Engineer: A loop phenylalanine, with a tryptophan and two histidines nearby, marks this site on the CP4-6 prophage protein from Enterobacteriaceae.

The target sequence is: MSDCHPVLLPEGPFSRKQAMAATTAYRNVLIEDDHGTHFLLVIRNAEGQLRWRCWNFESDAGKQLNSYLASEGILRQ

The starting 78-residue minibinder is: GKEFKSREEVFAYFRAQLSAEDFAELEKLVKIFNKDFNKLARREGLDIKSPAVQKRYLKNLAGMFELALDDILEERAQ

Analyst: The binder meets that site with helices 2 and 3. All structures here, and all verdicts on whether binding rises, falls or holds, are computed rather than measured.

Engineer: On binder helix 2, L29 grazes target T37, while D36 hydrogen-bonds to target H38 and lies against it and W55. Does L29Y with D36L help or harm?

Analyst: It harms predicted binding, so the starting design stays. No reliable pose emerges. Losing the aspartate's hydrogen bond may matter, but either substitution could be responsible.

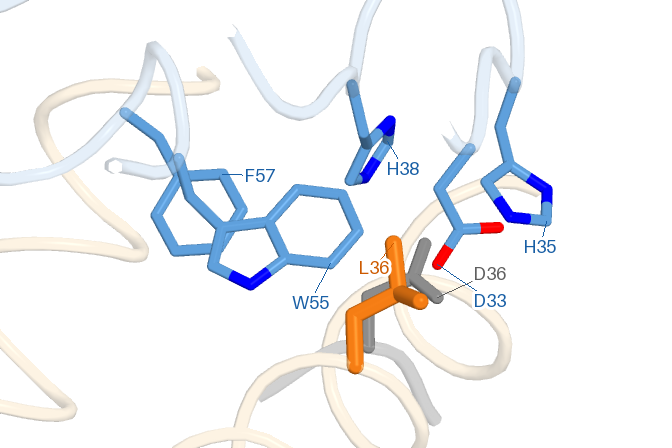
D36L near target H35, H38 and W55, with the old side chain gray, the new one orange and target residues blue. Throughout, dashed lines are the polar contacts of just the one model drawn; the text follows the consensus of the predictions, so the two can differ.

Engineer: Rate I32V, where the helix 2 isoleucine rests against target H35 and H38.

Analyst: Neutral, most likely, by prediction, and it is not kept. Valine touches both histidines, and binder D36 gains a hydrogen bond to target H35. The smaller branched side chain apparently suffices.

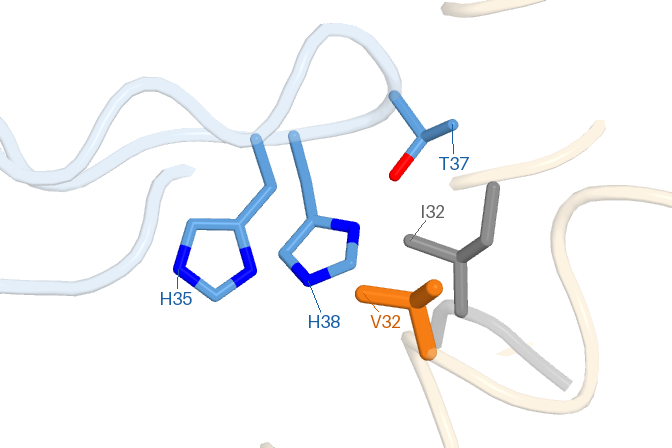
I32V beside target H35, T37 and H38.

Engineer: F33, on helix 2, sits against target F57, that loop phenylalanine. Explain what F33Y does.

Analyst: It impairs predicted binding and is dropped. The candidate has no dependable placement. Perhaps the added hydroxyl is poorly accommodated at a nonpolar contact.

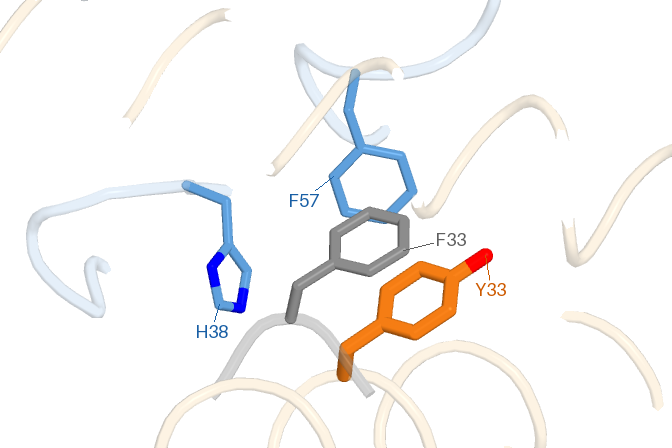
F33Y beside target H38 and F57.

Engineer: Is L29K, replacing the leucine that brushes target T37, an improvement or a regression?

Analyst: A large predicted improvement, making it the best design so far. Lysine lies along target T37 and hydrogen-bonds to the H35 backbone, probably because its long stem delivers a donor to that loop. Binder D36 also gains a hydrogen bond to target H35, and binder M64 meets target T37.

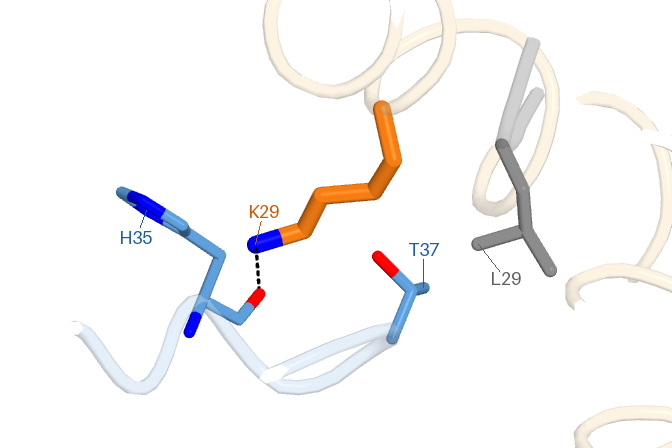
L29K beside target H35 and T37.

Engineer: E74, on helix 3, forms a salt bridge with target K17. Tell me plainly whether E74R helps or harms.

Analyst: It harms modelled binding, so E74 stays. Arginine finds no lasting target contact, and the likely cost is trading an attractive charge pair for like charges.

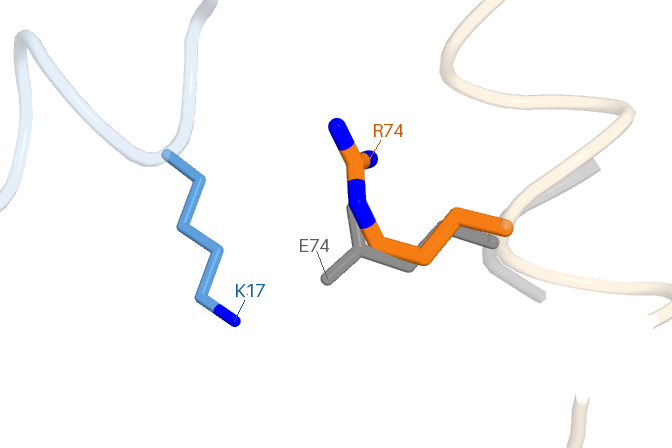
E74R near target K17.

Engineer: Rate F33H, which changes the ring touching target F57.

Analyst: Very harmful, the prediction says, and it is discarded. No trustworthy pose results. Histidine is smaller and more polar, so it probably matches the target's ring less well.

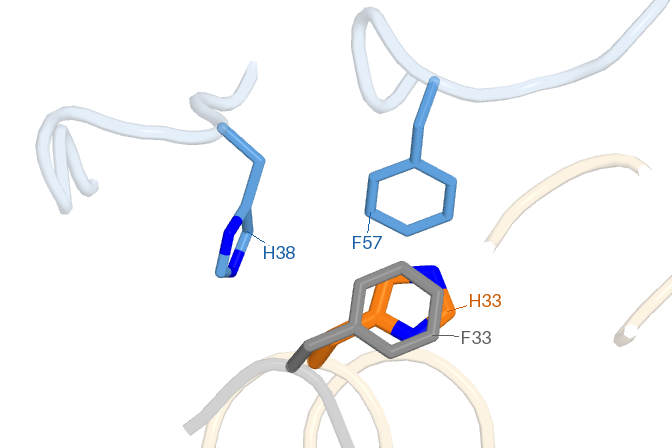
F33H beside target H38 and F57.

Engineer: In the best design so far, L40 on helix 2 touches target E58, and M64 on helix 3 touches target T37 and H38. What does L40Y with M64L do?

Analyst: It severely impairs predicted binding, and neither is kept. The binder cannot be placed reliably. Tyrosine's bulk or leucine's branching could disturb the fit, but their effects cannot be separated.

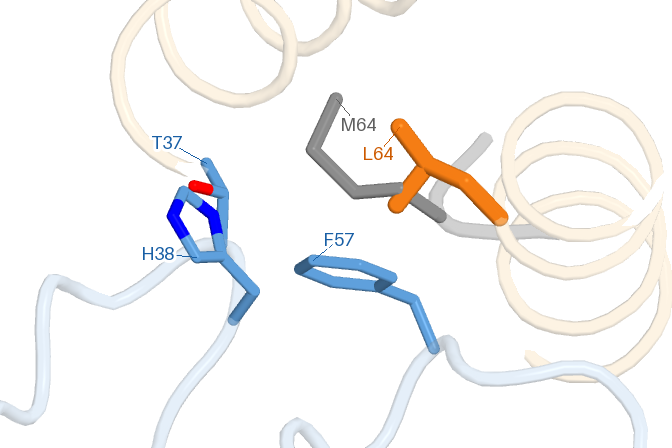
M64L near target T37, H38 and F57.

Engineer: Binder I32 contacts target H35 and H38, and R56 on helix 3 makes a salt bridge with target E58. Is I32T with R56A an improvement or a regression?

Analyst: A large computed regression, so both are dropped. There is no convincing pose. Threonine makes a packing position more polar and alanine cannot form the bridge, so either might hurt.

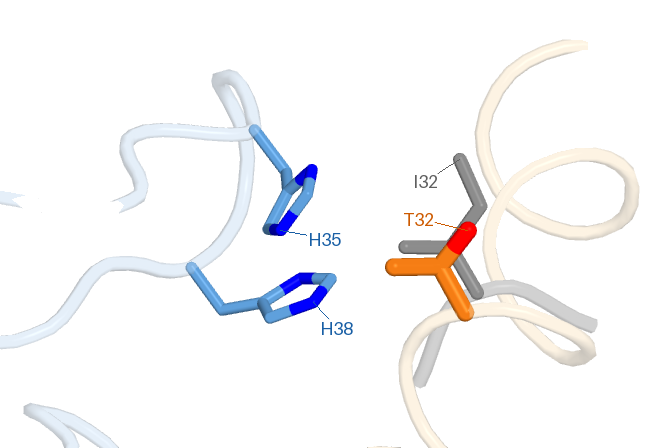
I32T beside target H35 and H38.

Engineer: K59, on helix 3, now only skims target S59. Does K59H help or harm?

Analyst: It harms predicted binding greatly, and lysine stays. Histidine skims the same serine, and binder N60 gains a hydrogen bond to it. These contacts don't explain the loss.

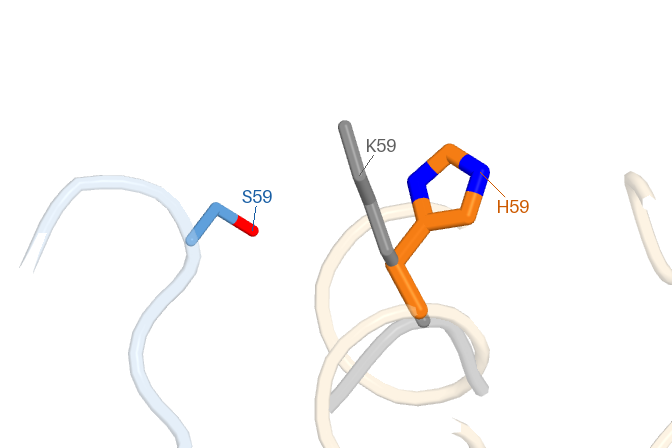
K59H near target S59.

Engineer: Rate L67F, where the helix 3 leucine covers target P13, F14 and S15.

Analyst: Strongly harmful, by prediction, and not adopted. Phenylalanine covers the same residues, but binder M64 loses contact with target H38 while binder F33 gains it. The rigid ring may shift how the helices sit.

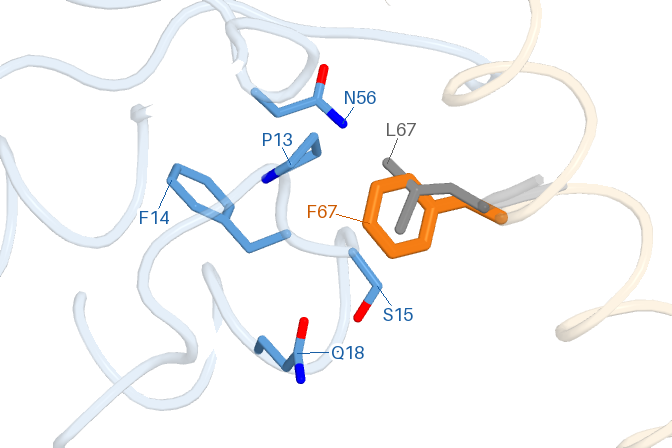
L67F beside target P13, F14 and S15.

Engineer: Explain what L67M with D71E does. The leucine touches that same target loop, while D71, a turn along helix 3, has no stable partner on the target.

Analyst: It greatly enhances predicted binding, and both join the best design so far. Methionine keeps the loop contacts, and glutamate forms a salt bridge with target R16. Glutamate's extra reach is a plausible cause, though methionine's flexibility may contribute too.

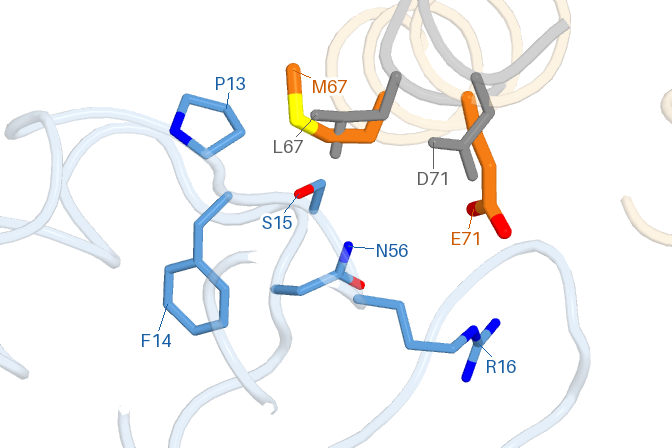
L67M and D71E near target P13, F14, S15 and R16.

Engineer: F33 on helix 2 and N60 on helix 3 both lean on target F57. Is F33T with N60R an improvement or a regression?

Analyst: A steep predicted regression, and neither carries forward. No credible pose appears. Threonine removes the ring and arginine adds bulk and charge, either of which could spoil the fit around target F57.

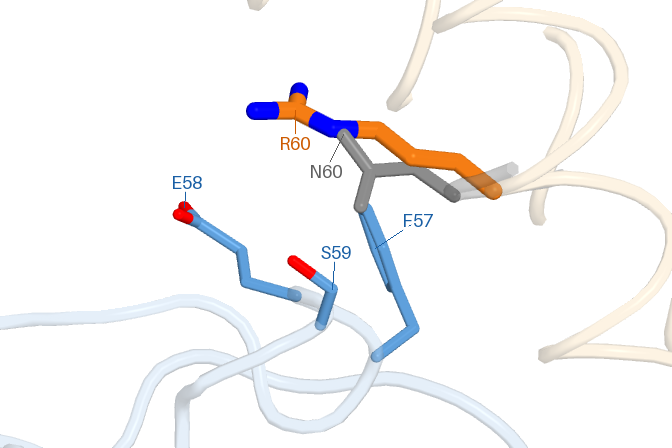
N60R near target F57, E58 and S59.

Engineer: Does F33V alone, at that contact with target F57, help or harm?

Analyst: It harms computed binding badly, so F33 stays. The candidate lacks a reliable pose. Nonpolar character alone seems insufficient; together with the other replacements, this suggests a need for phenylalanine's size and shape as well.

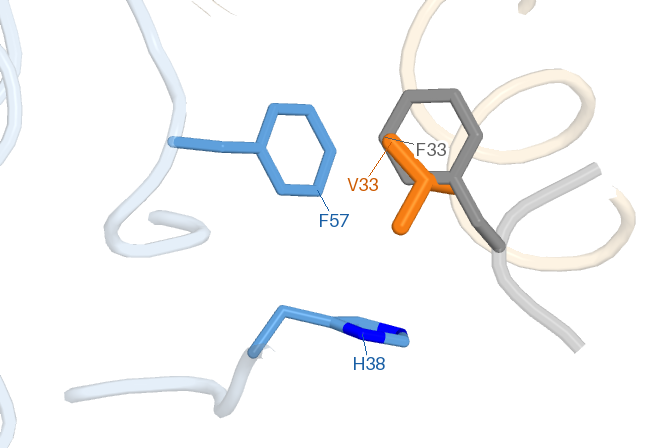
F33V beside target H38 and F57.

Engineer: Rate V53T with G63N, both on helix 3. The valine has no persistent target contact, and the glycine just brushes target P13 and F57.

Analyst: Beneficial, most likely, and on that prediction it becomes the best design so far. N63 nestles against target P13 and F57 and hydrogen-bonds to the F57 backbone and S59, while binder M67 loses target S15. T53 still has no steady contact, so asparagine is the likelier contributor, though the pair doesn't isolate it.

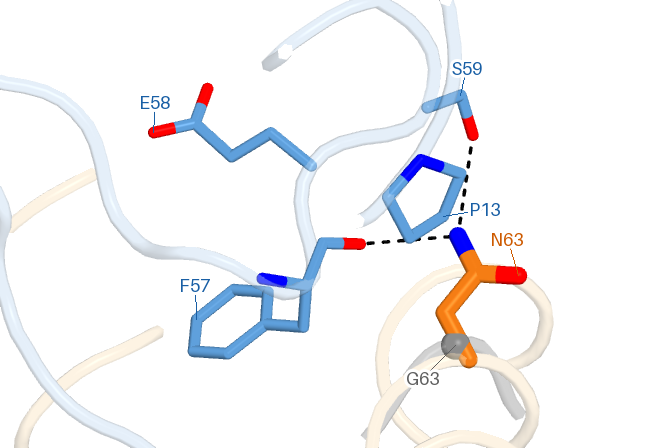
G63N beside target P13, F57 and S59.

Engineer: Binder N63 holds those contacts, and M67 rests on target P13 and F14. What does reverting them with N63G and M67L do?

Analyst: It sharply impairs predicted binding, so N63 and M67 stay. Glycine makes no lasting contact, and binder E71 loses its bridge to target R16. Leucine reaches target S15 and binder K59 meets target S59, but that apparently cannot offset the lost interactions.

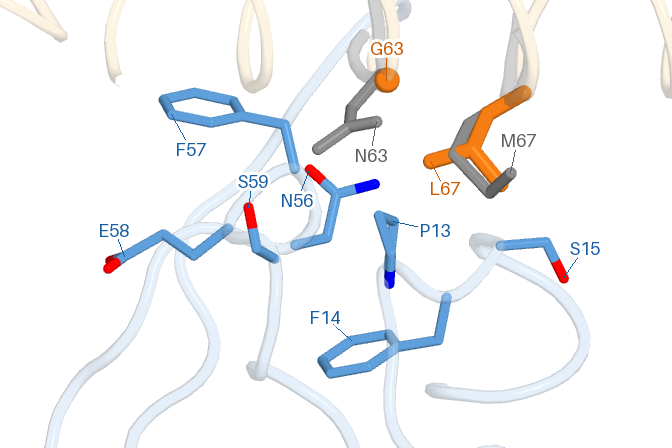
M67L and N63G near target P13, F14, S15, F57 and S59.

Engineer: Binder K29 touches target T37 and hydrogen-bonds to the H35 backbone, while binder E71 pairs with target R16. Is K29R with E71K an improvement or a regression?

Analyst: A predicted regression, and neither is kept. Arginine still touches target T37 but lacks the hydrogen bond, and K71 has no steady partner. Elsewhere, binder L40 moves from target E58 to W55, binder N60 hydrogen-bonds to target E58, and binder M67 regains target S15. The lost hydrogen bond, the lost bridge or both probably outweigh those gains.

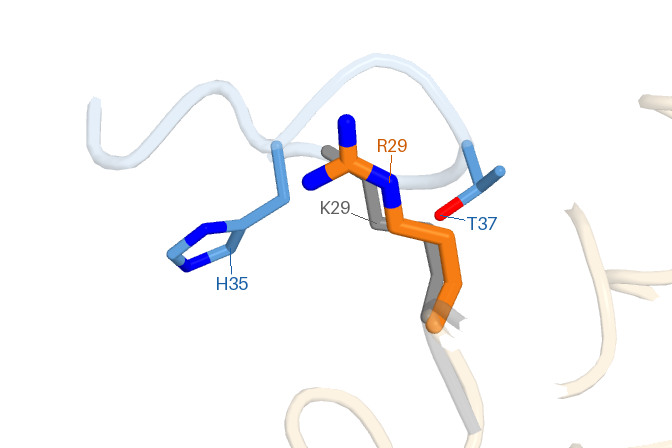
K29R beside target H35 and T37.

Engineer: Which design comes out best overall?

Analyst: The one carrying L29K, V53T, G63N, L67M and D71E. It is predicted to bind far better than the start, with a confidently modelled interface.

Its sequence is: GKEFKSREEVFAYFRAQLSAEDFAELEKKVKIFNKDFNKLARREGLDIKSPATQKRYLKNLANMFEMALDEILEERAQ

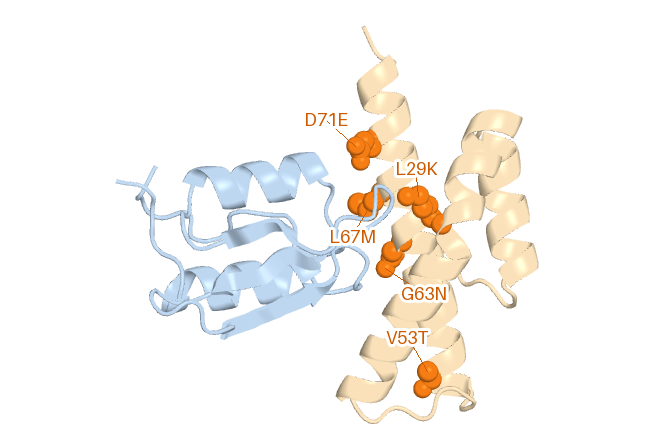
The final complex, with the target pale blue, the binder pale orange and side chains that differ from the start as orange spheres.

Engineer: What does this target want from a binder?

Analyst: The predictions favor surrounding target F57 with a phenylalanine at binder position 33 and asparagines at 60 and 63, the latter hydrogen-bonding to the loop. At the target's H35 to H38 loop, they favor lysine at 29 to reach the backbone and isoleucine or valine at 32, with binder D36 supplying hydrogen bonds and M64 adding packing. Flexible methionine at 67 appears to suit target P13 and F14.

Around that core, they favor opposite charges: binder E71 with target R16, binder E74 with target K17, and binder R56 with target E58. The evidence for binder positions 36, 56, 60, 63, 64 and 71, and for methionine at 67, comes from paired substitutions and is less certain.

The predictions argue against tyrosine, histidine or valine at 33, phenylalanine at 67, histidine at 59, and positive charges facing target R16 and K17.